# Designing a minibinder against ribosomal protein uL29

The target is the large ribosomal subunit protein uL29 from a Deltaproteobacteria bacterium.

Target sequence: MKAREFRNMDPEQIKNEIRNLKESLFKLRFQHFTGQLDNPMKLRNTRRDLARAYTVLREKLGQKDISNKKSK

Starting binder sequence: SVEEEVEAIERMSDKRLAEFVPFMIEMFEEVGFEEFVKSKKNEKAAEAFQEVKNLAKKKARGEPLSKDEIRFVREELIDFLKIFFKAISQ

Structure prediction before any mutation:
Amino acid sequence: MKAREFRNMDPEQIKNEIRNLKESLFKLRFQHFTGQLDNPMKLRNTRRDLARAYTVLREKLGQKDISNKKSK
Amino acid sequence: SVEEEVEAIERMSDKRLAEFVPFMIEMFEEVGFEEFVKSKKNEKAAEAFQEVKNLAKKKARGEPLSKDEIRFVREELIDFLKIFFKAISQ
């Protein structure tokens, strides 16, 4: 998934996608250790997508929350 | 499903599990598991995670784990799997 696609999401949509990417990443790493992973590029691509999702989420929350951040 | 991952951990030999512990900790850290259990104030899971992490560091340095340490790790990794997969399914 490209960074542009994450930028079209609101923060809650990005958080949901991060959750899905974390599940996928964990399962792929487990499959890799057990010798069941067919395509190692899936693992690399998932890590890249997760990093992009975090980056975009931080940008959106930073743009929005820096000026009026009062809560946790 | 989590049952497959749990069964795999249950069936691993002590030797293979000891080799897997550092990788399992890295896997949990990559997905933010420790931050998650702390945010939910699950103190038992947070303490257990730190203990398993210390054992993973011991193994990564080339130090052997005892049978009691391996049994502890096996039980805790299964609990962490259940906690993690329950969290992401909601």
């Amino acid at each position: 998934m490209k960074a542009r696609e994450f930028r079209n999401m609101d923060p809650e949509q990005i958080k949901n996608e991060i959750r899905n990417l974390k599940e996928s990443l964990f399962k792929l790493r487990f499959q890799h250790f057990t010798g069941q992973l067919d395509n190692p590029m899936k693992l690399r691509n998932t890590r890249r997508d997760l990093a992009r999702a975090y980056t975009v989420l931080r940008e959106k929350l930073g743009q929005k929350d820096i000026s009026n951040k009062k809560s946790k | 499903s989590v049952e497959e991952e749990v069964e795999a951990i249950e069936r691993m030999s002590d030797k293979r599990l000891a080799e897997f512990v550092p990788f399992m900790i890295e896997m949990f850290e990559e997905v933010g598991f420790e931050e998650f259990v702390k945010s939910k104030k699950n103190e038992k899971a947070a303490e257990a995670f730190q203990e398993v992490k210390n054992l993973a560091k011991k193994k990564a340095r080339g130090e052997p784990l005892s049978k009691d340490e391996i049994r502890f790790v096996r039980e805790e990794l299964i609990d962490f799997l259940k906690i993690f997969f329950k969290a992401i399914s909601q």

Every structure and binding outcome here comes from computational prediction, and none has been measured.

## The face over the target's Phe26 and Phe30

Problem: What happens when the starting binder takes M27S+F28T, adjacent swaps in its helix 2?

Solution: The mutant is predicted to bind far more weakly, and the starting binder remains the working design. Its Met27 lies against the target's Phe26, Arg29 and Phe30, and its Phe28 against the target's Phe26. With serine and threonine there, the model cannot place the binder reliably. Small polar side chains probably make poor partners for this aromatic surface, though the effects of the two swaps cannot be separated.

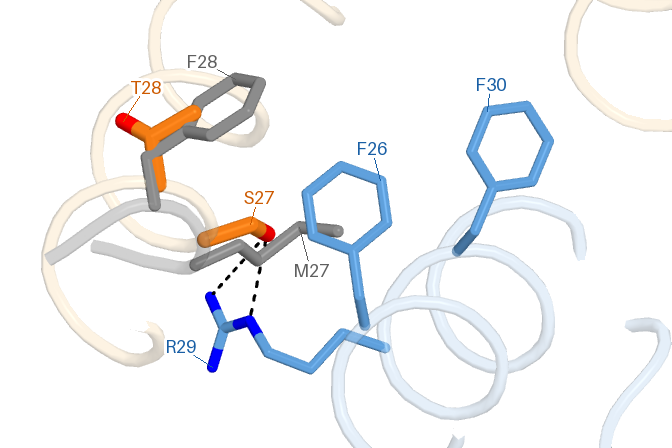
M27S+F28T, with the old side chains in gray, the new ones in orange and the target's Phe26, Arg29 and Phe30 in blue. In every panel, a dashed line is a polar contact in that particular model; the discussion ignores those that don't recur across predictions.

Problem: How does the binder respond to E5M+F23K, in helices 1 and 2?

Solution: The pair is predicted to strengthen binding, and this mutant becomes the working design. Binder Glu5 touched only the target's Phe30, whereas Met5 also reaches Phe26 and Lys27. Binder Lys23 keeps the old phenylalanine's contact with the target's Phe33, but brings a positive charge near the target's Arg29. Elsewhere, binder Arg16 loses its hydrogen bond to the Phe33 backbone. A flexible, nonpolar methionine plausibly suits the aromatic rings better than glutamate, but neither swap is tested alone.

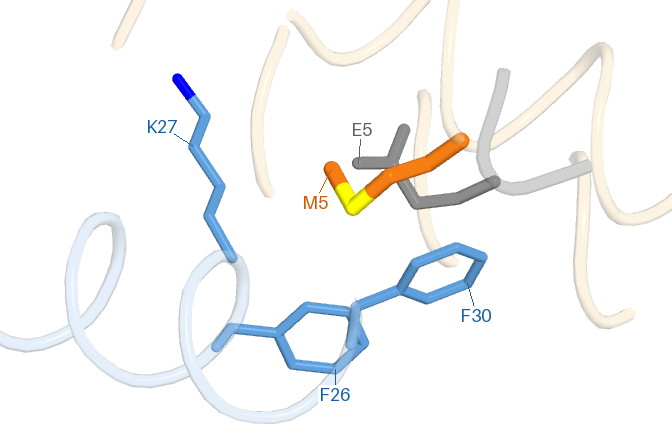
E5M beside the target's Phe26, Lys27 and Phe30.

Problem: What does M27A do by itself in helix 2?

Solution: This mutant is predicted to bind better and is carried forward. Binder Ala27 still meets the target's Phe26 and Arg29, while giving up Phe30. Nearby, binder Glu26 gains a hydrogen bond with Arg29 involving the backbone, binder Val31 reaches the target's Leu25, and binder Lys23 is no longer close to Arg29. The small side chain may let the helix settle more snugly, so the earlier loss with M27S+F28T is unlikely to reflect only the smaller size at position 27.

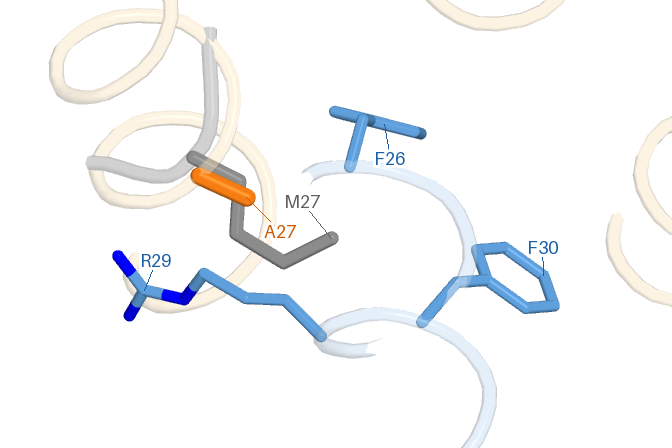
M27A with the target's Phe26, Arg29 and Phe30.

## Helix 5 and its partners at the interface

Problem: What follows from F85V in the binder's helix 5?

Solution: The swap is predicted to weaken binding greatly, so it is dropped. Binder Phe85 rests against the target's Glu23, Phe26 and Lys27, but valine makes no lasting contact. The neighboring binder Phe84 trades the target's Lys22 for Phe26. Although valine is nonpolar, it seems too short to span the gap that the ring fills.

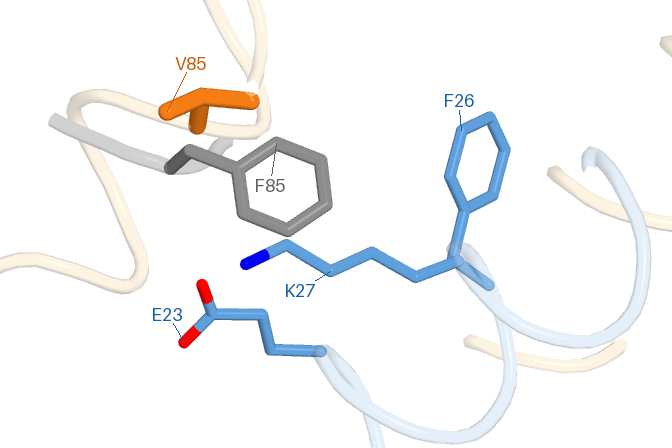
F85V with the target's Glu23, Phe26 and Lys27.

Problem: How does I9W+F85Q fare, with one swap in helix 1 and the other in helix 5?

Solution: The mutant is predicted to bind worse, and the working design stands. Binder Ile9 sits against the target's Phe30, which the bulkier tryptophan only grazes. Binder Gln85, like valine, fails to hold the phenylalanine's contacts. Binder Phe84 moves from the target's Lys22 to Glu23 and Phe26, and binder Glu30 lies more closely against the target's Arg47. These adjustments might explain why the loss is milder than with F85V, but that is uncertain.

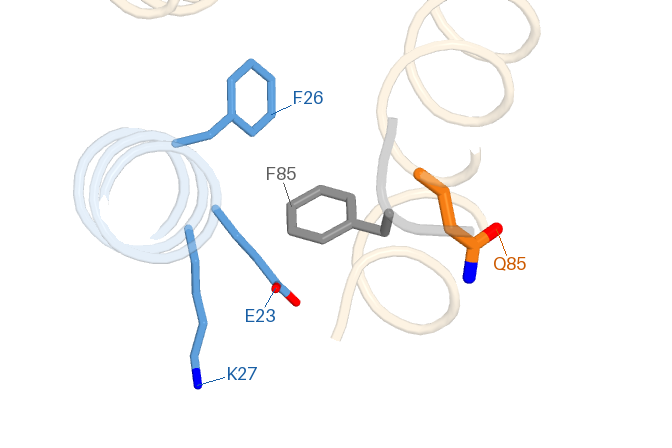
F85Q with the target's Glu23, Phe26 and Lys27.

Problem: What is the effect of D68G, also in helix 5?

Solution: Predicted binding is essentially unchanged, and the swap is not kept. Neither aspartate nor glycine at binder position 68 makes sustained contact with the target. Glycine can destabilize a helix, but no such cost shows in this outcome.

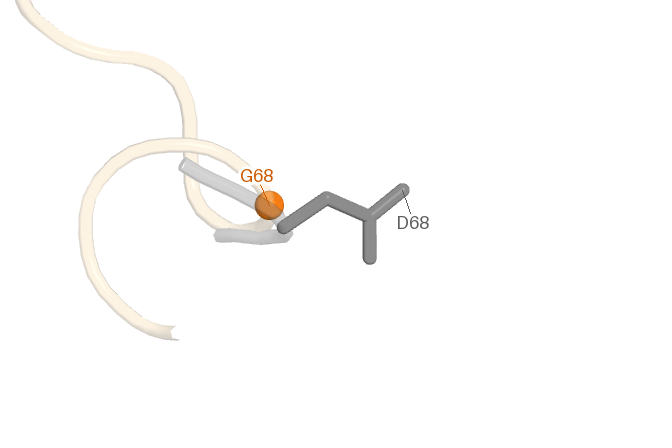
D68G, with no target residue near enough to be drawn.

## Around the target's aromatic side chains

Problem: What comes of K23N+F28A in helix 2?

Solution: Together the swaps are predicted to weaken binding, and both are discarded. Binder Asn23 touches the target's Phe33 as lysine did, but binder Ala28 hardly reaches the target's Phe26. Binder Met5 also loses Phe26, and binder Ile88 loses the target's Glu23. Thinner cover over Phe26 is the likelier cause, though the asparagine may contribute.

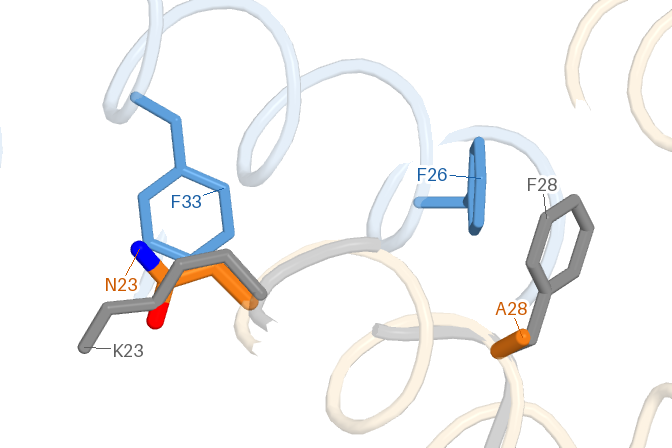
K23N+F28A with the target's Phe26 and Phe33.

Problem: How does I9K in helix 1 affect binding?

Solution: This mutant is predicted to bind much worse and is set aside. Binder Lys9 only brushes the target's Phe30. Binder Glu26 also loses its backbone hydrogen bond with the target's Arg29, and binder Val31 leaves the target's Leu25. Since tryptophan likewise makes little contact here, the site appears to favor isoleucine's compact, nonpolar shape.

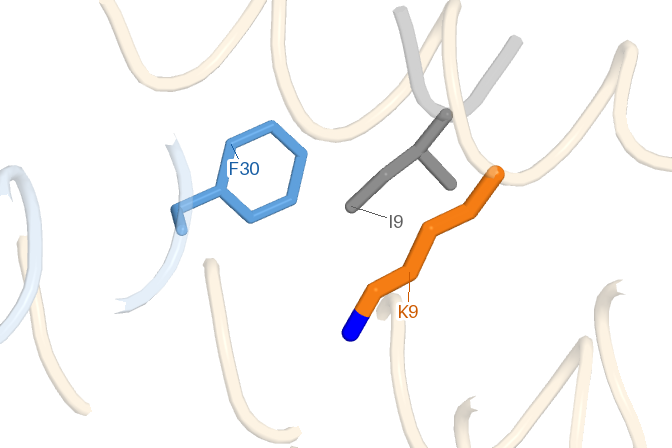
I9K next to the target's Phe30.

Problem: What does reversing a charge with K23E do?

Solution: The mutant is predicted to bind about as well as the working design, which keeps its lysine. The binder's new Glu23 still touches the target's Phe33 and adds a salt bridge to the target's Arg29. The extra bridge brings no clear benefit, perhaps because it must compete with water and the arginine already has acidic partners in binder Glu26 and Glu30.

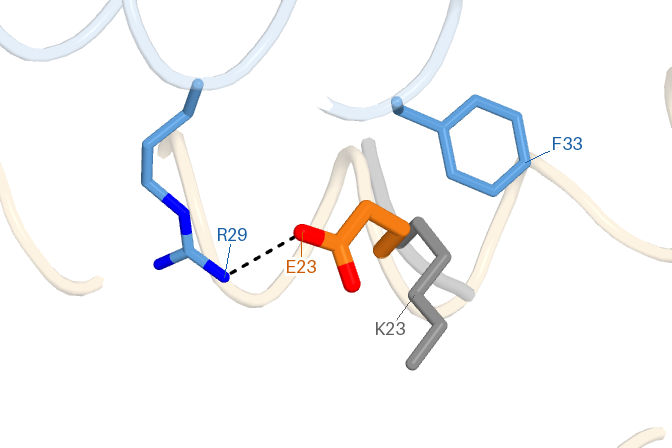
K23E with the target's Arg29 and Phe33.

## Helix 2 along the target's arginines

Problem: And what about E26R, a charge reversal one turn further along?

Solution: E26R is predicted to weaken binding and is not carried forward. Binder Glu26 has a salt bridge and a backbone hydrogen bond with the target's Arg29. Arginine loses both and sets one positive charge beside another. Charge evidently matters more at binder position 26 than at 23.

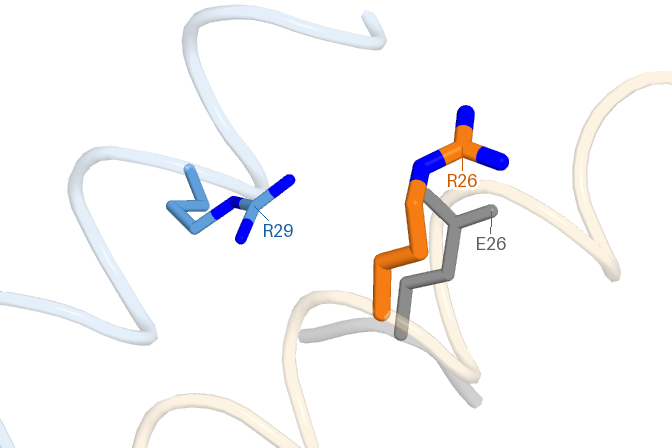
E26R beside the target's Arg29.

Problem: What happens with K23H+A27M, which returns methionine to binder position 27?

Solution: The mutant is predicted to bind more weakly, so Lys23 and Ala27 stay. Binder His23 keeps the contact with the target's Phe33, Met27 regains the target's Phe30, and binder Arg16 recovers its hydrogen bond to the Phe33 backbone. However, the Glu26 backbone hydrogen bond and the contact between Val31 and the target's Leu25, both gained with M27A, disappear. Binder Phe84 also leaves the target's Lys22. This fits a preference for alanine at 27, although histidine's share is unknown.

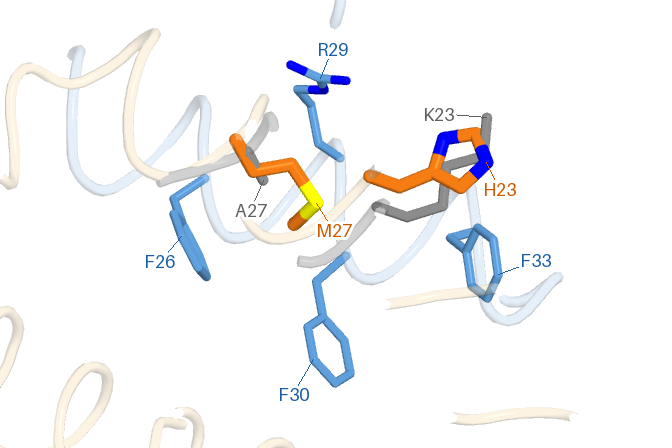
K23H+A27M with the target's Phe26, Arg29, Phe30 and Phe33.

Problem: How do the chemically modest swaps F28L+E30Q fare?

Solution: They are predicted to weaken binding sharply, and neither is kept. Binder Leu28 still touches the target's Phe26, though binder Val31 no longer does. Binder Glu30 lies against the target's Leu25 and forms salt bridges with its Arg29 and Arg47. Glutamine keeps the Leu25 contact and hydrogen-bonds to Arg29, but being neutral it cannot form the bridges. The missing charge is a likely cause, and losing the ring at 28 may add to it.

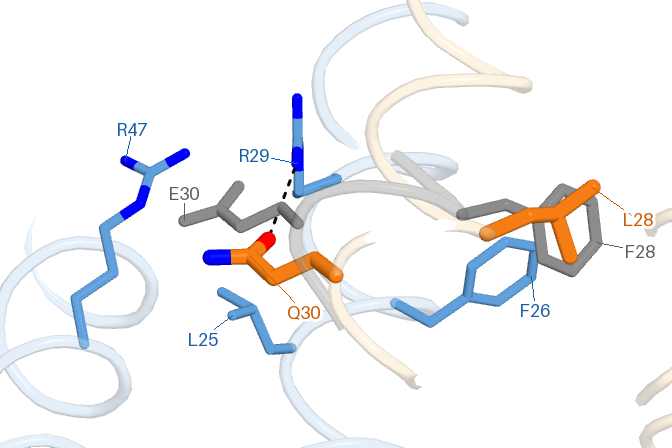
F28L+E30Q with the target's Leu25, Phe26, Arg29 and Arg47.

Problem: What results from M5D+E30M, in helices 1 and 2?

Solution: This mutant is predicted to bind far worse and is dropped. The model finds no dependable arrangement for the complex, so the new contacts cannot be read. Aspartate replaces binder Met5, which covered the target's Phe26, Lys27 and Phe30, while methionine removes the charge that paired with the target's Arg29 and Arg47. Either mismatch, or both, could be responsible.

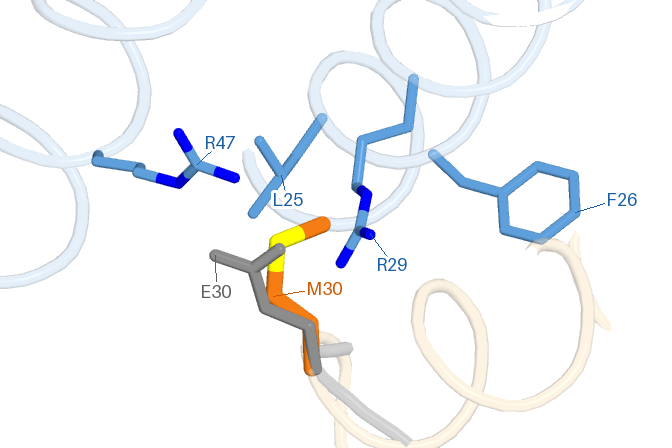
E30M, laid onto the earlier design's pose, with the target's Leu25, Phe26, Arg29 and Arg47.

Problem: What does shortening two helix 2 side chains with F20V+E26D do?

Solution: The mutant is predicted to bind more tightly and becomes the working design. Binder Val20 touches the target's Phe33, as phenylalanine did. Binder Asp26 keeps the salt bridge to the target's Arg29 but not the backbone hydrogen bond, while binder Arg16 again hydrogen-bonds to the Phe33 backbone. Smaller side chains may ease the fit, but the contacts do not clearly explain the gain, and neither swap can take the credit alone.

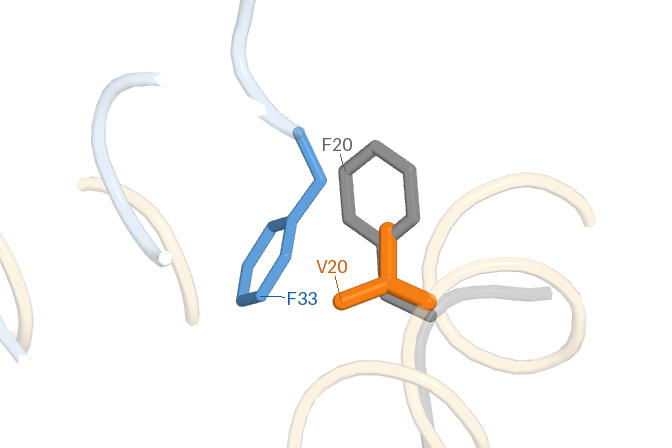
F20V beside the target's Phe33.

Problem: How does E30Y fare as a single swap?

Solution: It is predicted to weaken binding severely, so binder Glu30 stays. Tyrosine keeps the contact with the target's Leu25 and reaches its Leu50, but forfeits the salt bridges to Arg29 and Arg47. Binder Val31 also loses Leu25, and binder Phe84 loses the target's Lys22. Along with the glutamine and methionine mutants, this suggests that position 30 needs its negative charge more than added nonpolar surface.

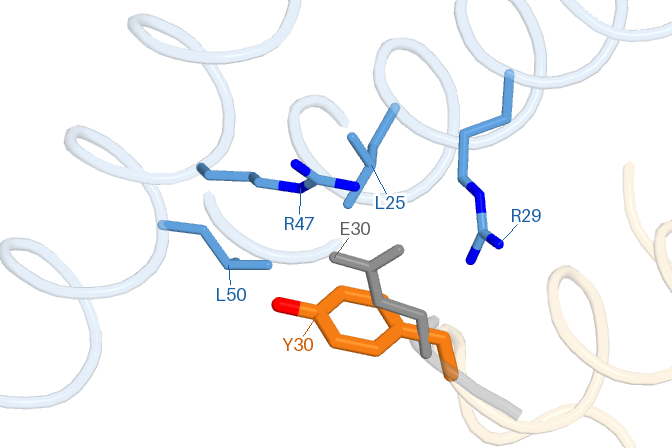
E30Y with the target's Leu25, Arg29, Arg47 and Leu50.

## Helices 4 and 5

Problem: What is the effect of A60K+D79N, in binder helices 4 and 5?

Solution: The pair is predicted to leave binding much as it was, and it is not adopted. Neither position has a stable contact with the target before or after. At the interface, binder Met24 picks up the target's Phe26, and binder Asp26 exchanges its salt bridge with the target's Arg29 for a backbone hydrogen bond, with no evident net effect.

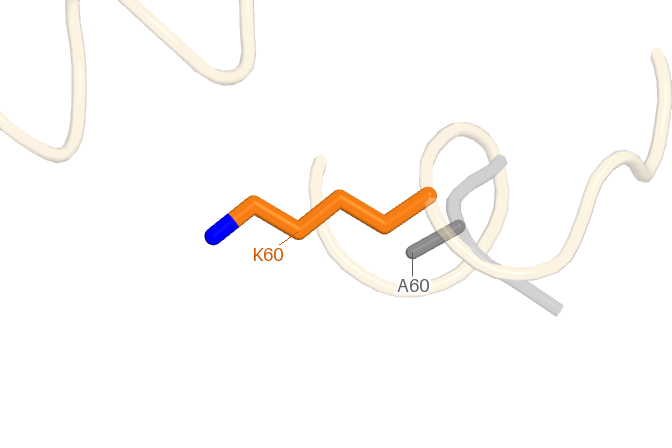
A60K, with no target residue close enough to be drawn.

## The whole interface

The best design overall carries E5M+F20V+F23K+E26D+M27A. It is predicted to bind far more tightly than the starting binder, and its interface is modelled with confidence.

Final binder sequence: SVEEMVEAIERMSDKRLAEVVPKMIDAFEEVGFEEFVKSKKNEKAAEAFQEVKNLAKKKARGEPLSKDEIRFVREELIDFLKIFFKAISQ

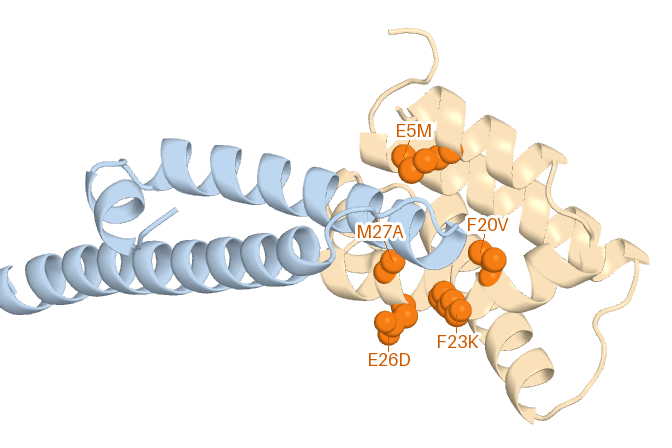
The final complex, with the target in pale blue, the binder in pale orange and the side chains that differ from the start as orange spheres.

The predictions favor nonpolar cover over the target's Phe26 and Phe30. On the binder, that means a large ring at 85, compact isoleucine at 9 and a small alanine at 27. Methionine at 5 and phenylalanine at 28 also appear helpful, though both are changed only in paired swaps. Near the target's Phe33, valine serves at binder position 20, and position 23 accepts either charge.

Opposite the target's arginines, the predictions favor acids: glutamate at binder position 30 for Arg29 and Arg47, and aspartate or glutamate at 26 for Arg29. They weigh against removing the charge at 30, placing arginine at 26 or lysine at 9, restoring bulk at 27, and giving up the rings at 28 and 85. The swaps tried away from the interface, at 60, 68 and 79, make little predicted difference.